The target is the dATP/dGTP diphosphohydrolase MazZ domain-containing protein.

Target sequence: MKQEFYDLAKKIADWHTVTFKDADKAGQLLKLDEEFDEWRAETADPEKQITELADCFIVAAALWFRFEAAIGMFTCKAIVKHCADADGELYDAIQKKMTINFNRSWKKQANGSYHH

Starting nanobody, numbered sequentially along the chain: QVQLQESGGGLVQPGGSLRLSCAASGDLSDKAIVGWYRQAPGHQRELVAVKPTSSITEYTESVKGRFTISRDNARKMVYLQMNSLKPEDTAVYYCNAQEVYRRYGKAEAYDYWGQGTQVTVSS

Structure prediction before any mutation:
Amino acid sequence: MKQEFYDLAKKIADWHTVTFKDADKAGQLLKLDEEFDEWRAETADPEKQITELADCFIVAAALWFRFEAAIGMFTCKAIVKHCADADGELYDAIQKKMTINFNRSWKKQANGSYHH
Amino acid sequence: QVQLQESGGGLVQPGGSLRLSCAASGDLSDKAIVGWYRQAPGHQRELVAVKPTSSITEYTESVKGRFTISRDNARKMVYLQMNSLKPEDTAVYYCNAQEVYRRYGKAEAYDYWGQGTQVTVSS
Repeated sequence: MKQEFYDLAKKIADWHTVTFKDADKAGQLLKLDEEFDEWRAETADPEKQITELADCFIVAAALWFRFEAAIGMFTCKAIVKHCADADGELYDAIQKKMTINFNRSWKKQANGSYHH
Repeated sequence: QVQLQESGGGLVQPGGSLRLSCAASGDLSDKAIVGWYRQAPGHQRELVAVKPTSSITEYTESVKGRFTISRDNARKMVYLQMNSLKPEDTAVYYCNAQEVYRRYGKAEAYDYWGQGTQVTVSS
């Protein structure tokens, strides 16, 4: 996996740690499952498929570096490999989403998840 | 409520191949994250291969190009094809599945493990 994705995943996890202080591994796994559901439901639009995988990467990055789960690392690497020659589009999609996320206010829901 | 049972381990010479099978009983979700772990004597259990989705897989570096994880949801089976086996691959191999459900408004994660199958690669 290219160094830029490694560095991005680390930054995502730092943001996640500061933003969602009460988050836990089970909640993050539920979020990953939900984001993969959105990806599986996607039409044949390649741009939208990459956008959904960017959401999956963001969730998996926190599993990797914040919750120290090997499955998070393997999932991030697998997503980048799946995109192959379109990994530049994946990187851009992740960066766009993280720019939005850095500027949001987040509120904790009763189920332990956060929303804006 | 989900039980996993591995089979297909054994003794094989270096360069040989084995196919491990993992049968899931009960209602394992098609969306469950499946994987294979291994544990050599005196070592911690390590992740070997993971399949988060039907088309997304990843492997630990030492097995890339030699091992292939696959899944048959209709038969509730998970497989690990192991080619070009090396003595360093000697370990007990465990099938794993992870499910996450929302219960009483909270996320709950469940890990399911098989009992393991021994793979021995010996010259």

All structures and binding outcomes here come from computational prediction, and none is measured in an experiment.

## Mutant 1: V50R and E58I

In this binder, V50R with E58I is predicted to reduce binding. In the starting design, CDR2 residue V50 packs against the target's I71 and F74, while E58 lies against F74, K77 and A78 and forms a salt bridge with K81. The mutant has no reliably modelled pose. A long cation on a hydrophobic patch and the removal of an ion pair are both plausible causes. The starting design remains the template, the best design so far.

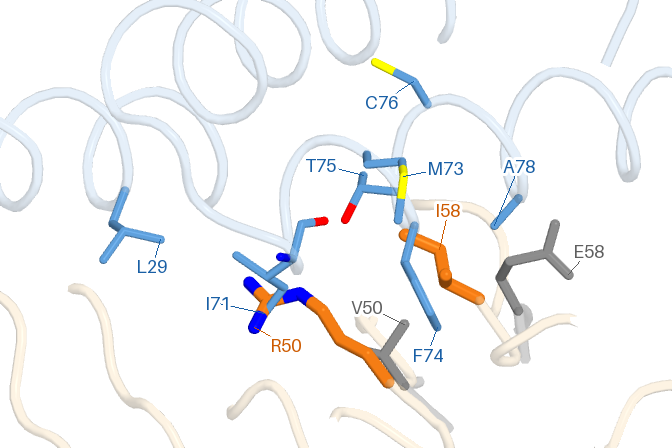
E58I and V50R laid onto the earlier pose near target I71, F74 and A78, with old side chains gray, new ones orange and target residues blue. Dashes in these pictures mark polar contacts in a single prediction; the text goes by what most predictions agree on, which may be fewer bonds.

## Mutant 2: Q98F and G105L

After Q98F and G105L, the binder is expected to show a loss in affinity relative to the template. Both CDR3 positions start with little contact: Q98 grazes the target's L29 and I71, and G105 its A110 and N111. The mutant cannot be placed with confidence. Added bulk or the loss of a flexible glycine may disturb the loop, and neither swap is kept.

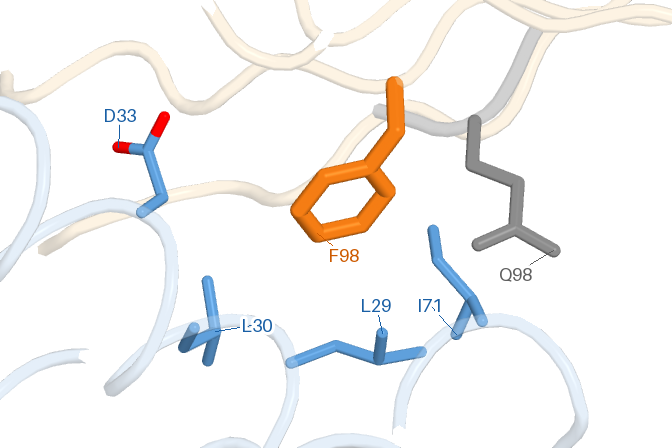
Q98F with target L29, L30, D33 and I71.

## Mutant 3: I56L

Here I56L raises predicted binding sharply. In CDR2, I56 packs against the target's W39 and A78. L56 keeps both and adds F36, I79 and H82. Elsewhere, binder V100 gains contact with target D33, and binder T60 loses F74. Leucine has the same volume as isoleucine but branches farther from the backbone, which probably lets it fill this largely hydrophobic pocket better. The mutant becomes the template.

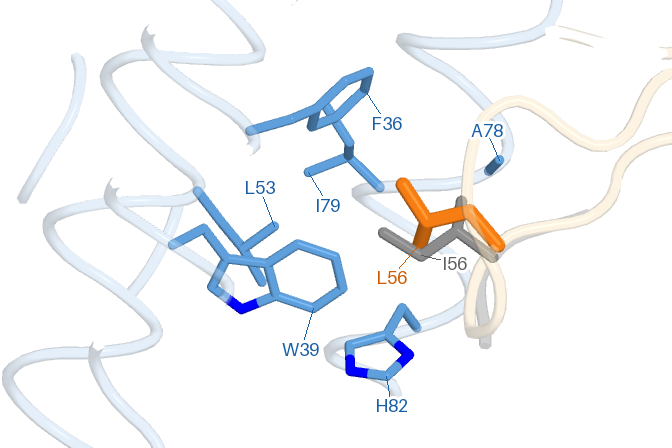
I56L with target F36, W39, L53, A78, I79 and H82.

## Mutant 4: P52D and T57I

In this binder, P52D with T57I is predicted to reduce binding greatly. The template's P52 rests on target F36 and T75, and its T57 makes a backbone hydrogen bond to target K81. The mutant adopts a different pose, in which both new residues only brush F74. Replacing a rigid, nonpolar ring with a carboxylate beside F36 is a likely liability, although the two CDR2 swaps cannot be separated. Both are dropped.

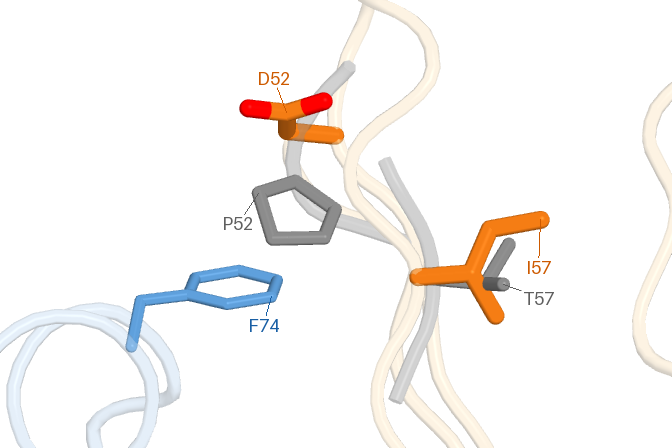
P52D and T57I near target F74, with the old binder laid onto the new pose.

## Mutant 5: T57P and R102Y

After T57P and R102Y, the modelled binder shows a large loss in affinity and no dependable pose. In the template, T57 bonds through its backbone to target K81, while R102 in CDR3 packs against target L30 and pairs with E34. Proline could distort the backbone that makes the hydrogen bond, and tyrosine removes the charge and adds a stiff ring. Either could contribute, and the template stays.

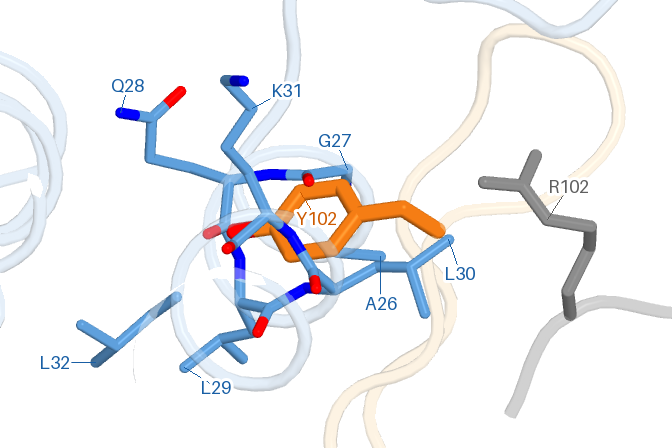
R102Y laid onto the earlier pose near target A26, G27, L29 and L30.

## Mutant 6: E58L and G105Q

Here E58L with G105Q lowers predicted binding steeply, leaving no trustworthy pose. Leucine cannot reproduce the salt bridge from binder E58 to target K81, and glutamine replaces a glycine that only grazes target N111. Both positions have now changed in two weaker mutants, always alongside another swap. This suggests that the charge or the glycine matters, without establishing which. Neither swap is retained.

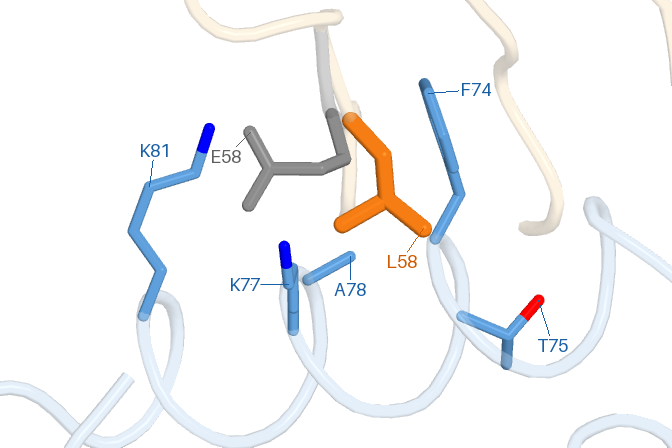
E58L laid onto the earlier pose near target F74, K77, A78 and K81.

## Mutant 7: T57I and A107L

In this binder, T57I with A107L is predicted to weaken binding severely. The template's T57 supplies the backbone bond to target K81, and A107 in CDR3 sits against target A26 and L30. The mutant's placement is too uncertain to assign new contacts. Leucine may be too large for the space that alanine occupies, but T57I also appears in mutant 4 and may share the responsibility. The template is unchanged.

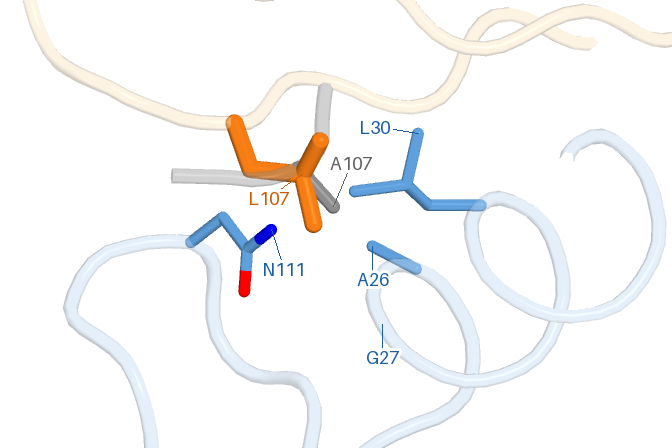
A107L with target A26, G27, L30 and N111.

## Mutant 8: Q98I and A109T

After Q98I and A109T, the binder is expected to show a gain in affinity over the template. The template's Q98 packs against target L29, whereas I98 makes only slight contact with L29 and I71. At binder position 109, alanine's contact with target A26 gives way to threonine's with L29. Two β-branched residues might stiffen CDR3, but the contacts do not clearly explain the gain. Both swaps enter the template.

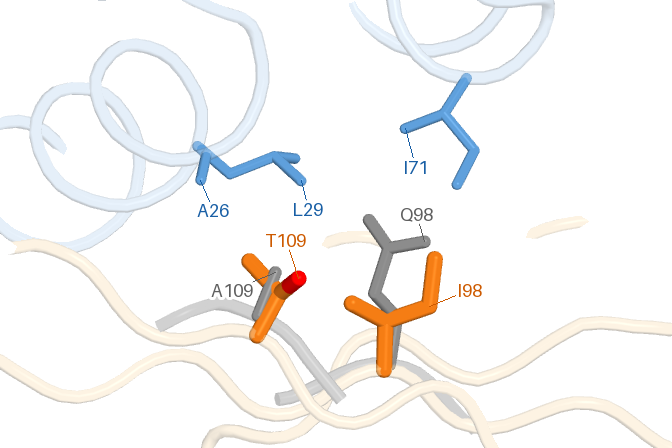
A109T and Q98I with target A26, L29 and I71.

## Mutant 9: K31Y and Y59R

Here K31Y with Y59R lowers predicted binding by a wide margin. In CDR1, K31 forms a salt bridge with target D37, despite the nearby positive charge of target R40. In CDR2, Y59 only skims target F74 and K81. The mutant binds in a different modelled pose, with Y31 making no stable contact and R59 grazing R40. The lost ion pair is a plausible cause, though R59 may contribute. Both swaps are discarded.

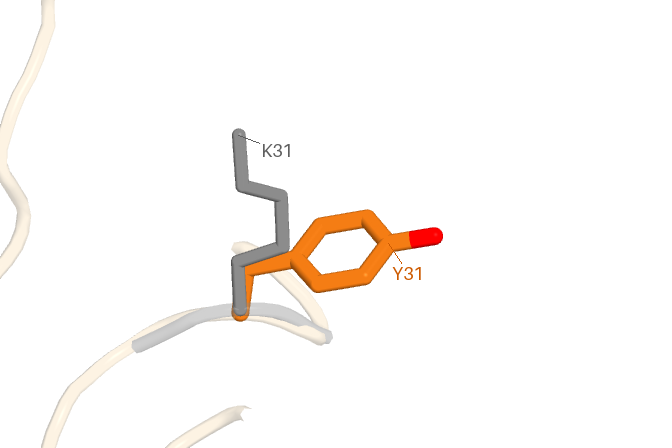
K31Y, with the old binder laid onto the new pose and no target residue close enough to draw.

## Mutant 10: L56F

In this binder, L56F is predicted to reduce binding. F56 keeps all of leucine's target partners and also reaches target L53. However, three contacts disappear elsewhere: binder P52 with target F36, binder E58 with target A78, and binder T109 with target L29. The ring probably overfills the pocket and shifts the rest of the binder, so the deeper reach comes at a net cost. The template keeps L56.

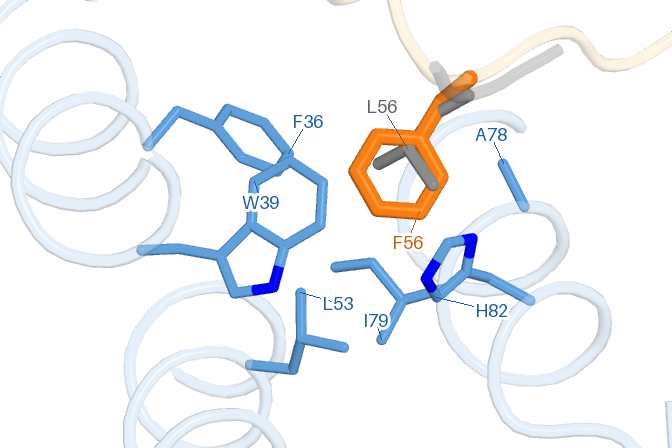
L56F with target F36, W39, L53, A78, I79 and H82.

## Mutant 11: T57E and Y59L

After T57E and Y59L, the binder shows a predicted gain in affinity over the template. E57 preserves the backbone hydrogen bond to target K81. L59, like the tyrosine before it, touches target F74 only lightly, and it no longer reaches K81. Binder I33 loses its contact with target I71. An extra negative charge near K81 may help, but no new salt bridge appears and the contacts leave the gain unexplained. Both swaps are carried forward.

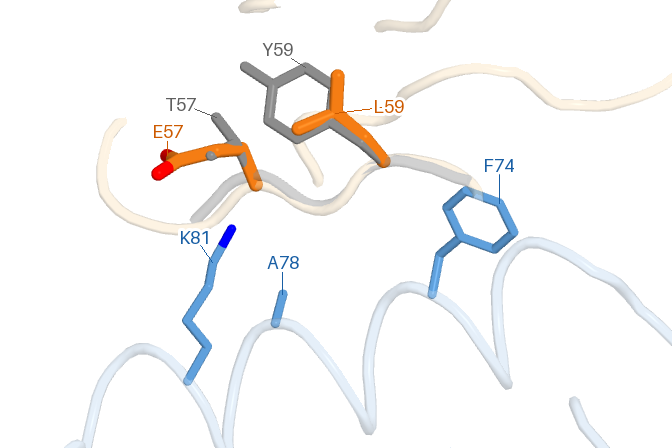
T57E and Y59L with target F74, A78 and K81.

## Mutant 12: P52L and V100Y

Here P52L with V100Y greatly lowers predicted binding. L52 retains proline's contacts with target F36 and T75 and adds I71. In CDR3, Y100 keeps valine's contacts with target L29 and L30 but loses D33. Binder K31 loses a salt bridge to D33 and now lies against target R40, while target I71 exchanges binder L47 for I33. The larger side chains seem to push the interface out of register, and neither is kept.

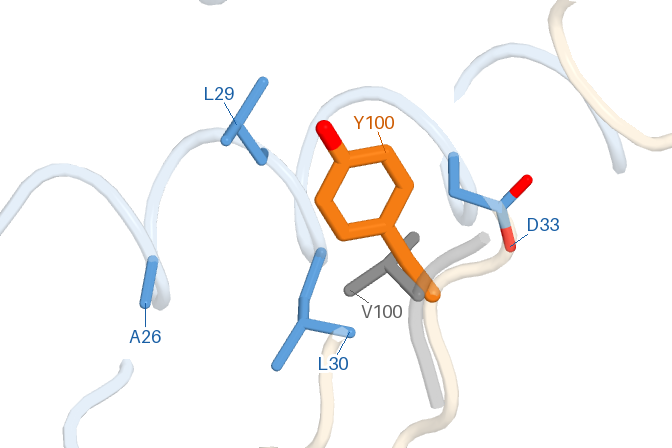
V100Y with target A26, L29, L30 and D33.

## Mutant 13: T53S and A107K

In this binder, T53S with A107K is predicted to cut binding substantially. T53 in CDR2 packs against target F36 and W39, whereas S53, lacking the methyl group, only brushes W39 and R40. K107 keeps target L30 but loses A26. Binder V100 and R102 lose target L29 and L30, respectively, and binder K31 again gives up D33 and meets R40. New contacts from binder I33 and V50 to target I71 apparently do not compensate. The template stays.

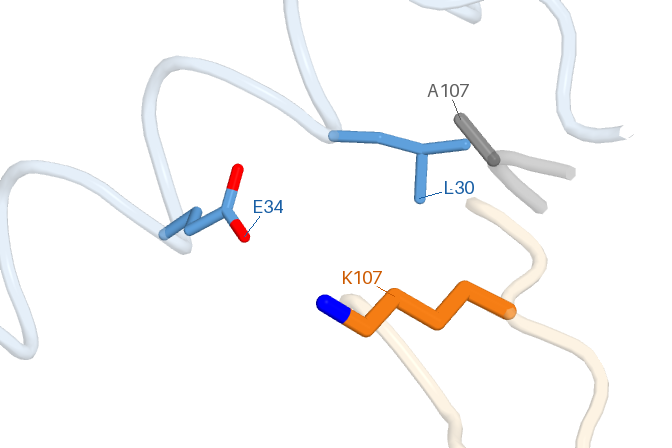
A107K near target L30 and E34, with the old binder laid onto the new pose.

## Mutant 14: R102N

After R102N, the binder is expected to show about the same affinity as the template. N102 still lies against target L30 but lacks arginine's salt bridge with E34. That ion pair therefore seems to add little, perhaps because water competes for both charges. The template retains R102.

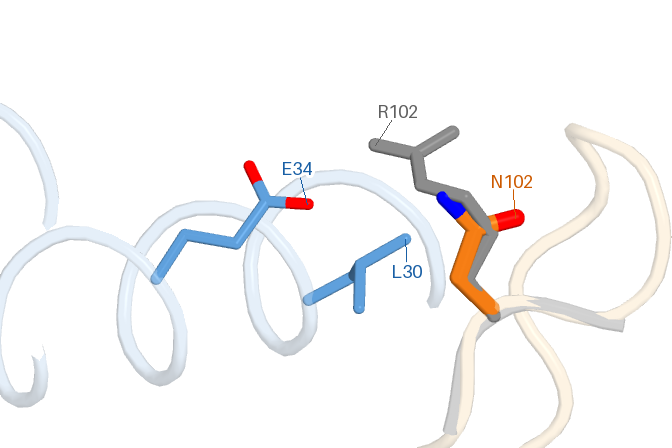
R102N with target L30 and E34.

## Mutant 15: R102S

Here R102S keeps predicted binding roughly steady. Serine also maintains the contact with target L30 without the bridge to E34, and binder I33 regains target I71. This second neutral result supports the view that position 102 does not need a charge. It also points to T57P or the tyrosine ring, rather than the missing bridge, in mutant 5. The swap is not adopted.

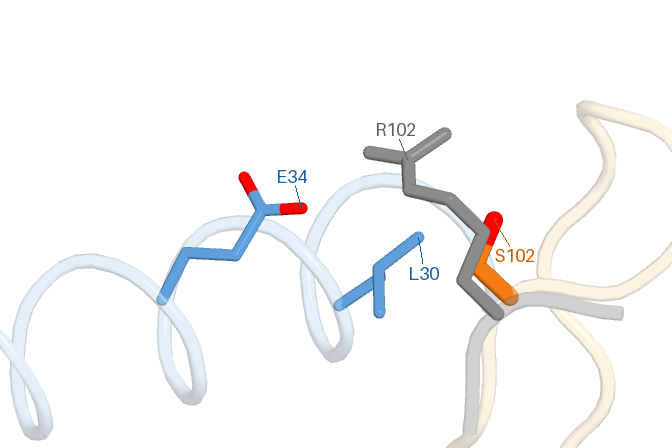
R102S with target L30 and E34.

## Mutant 16: K31I

In this binder, K31I is predicted to reduce binding drastically. K31 forms salt bridges with target D33 and D37, while I31 makes only glancing contact with these residues and R40. Binder L56 also loses target I79, and binder V100 loses D33. With no second swap involved, the result suggests that lysine's attraction to the two aspartates outweighs any repulsion from R40 and helps to position the binder. K31 is retained.

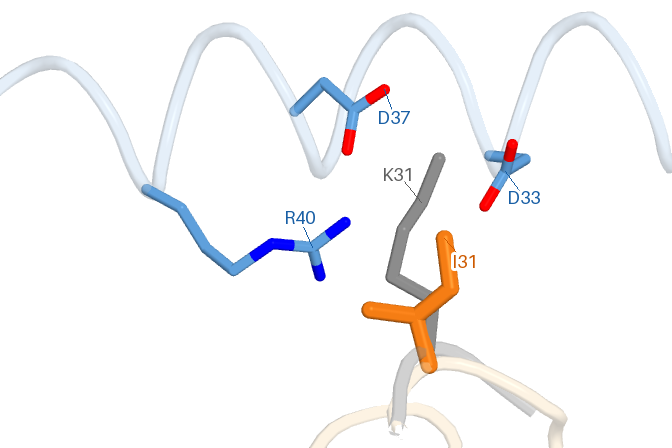
K31I with target D33, D37 and R40.

## Final design and target preferences

The best design overall is mutant 11, which carries I56L, T57E, Y59L, Q98I and A109T. Its interface is modelled with confidence, and its predicted binding is far stronger than that of the starting nanobody.

Final sequence: QVQLQESGGGLVQPGGSLRLSCAASGDLSDKAIVGWYRQAPGHQRELVAVKPTSSLEELTESVKGRFTISRDNARKMVYLQMNSLKPEDTAVYYCNAIEVYRRYGKAETYDYWGQGTQVTVSS

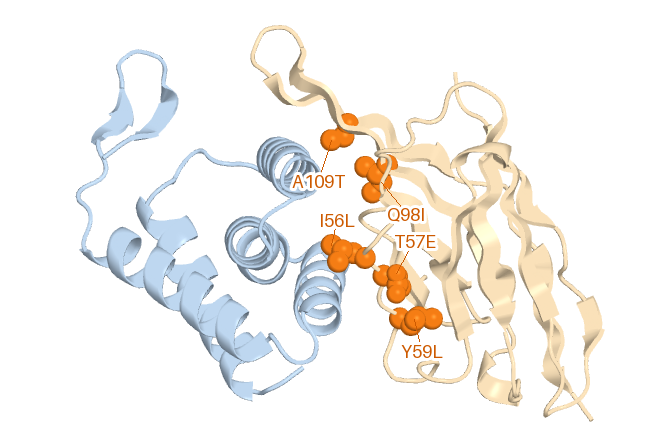
The final complex, with the target pale blue, the binder pale orange and side chains that differ from the start as orange spheres.

The predictions favor closely fitted side chains on this helical surface. The clearest preferences are leucine at binder position 56, over isoleucine or phenylalanine, in the pocket of target F36, W39, A78, I79 and H82, and lysine at position 31 facing target D33 and D37. The charge at binder position 102, by contrast, appears dispensable.

The remaining preferences are less certain, resting on paired swaps or modelled contacts. Binder P52 and T53 cover target F36, and binder L47, V50 and T60 meet target F74. Binder E58 pairs with target K81, and backbone hydrogen bonds link binder S55 to target H82 and binder E57 to K81. Compact V100, A107 and T109 in CDR3 suit the patch of target A26, L29 and L30.

Overall, the predictions argue against removing the charge at binder position 31 or overfilling the pocket at 56. More tentatively, they disfavor hydrophobic replacements for E58, charges at 50 or 52, isoleucine or proline at 57, and extra bulk at 52, 100, 105 or 107.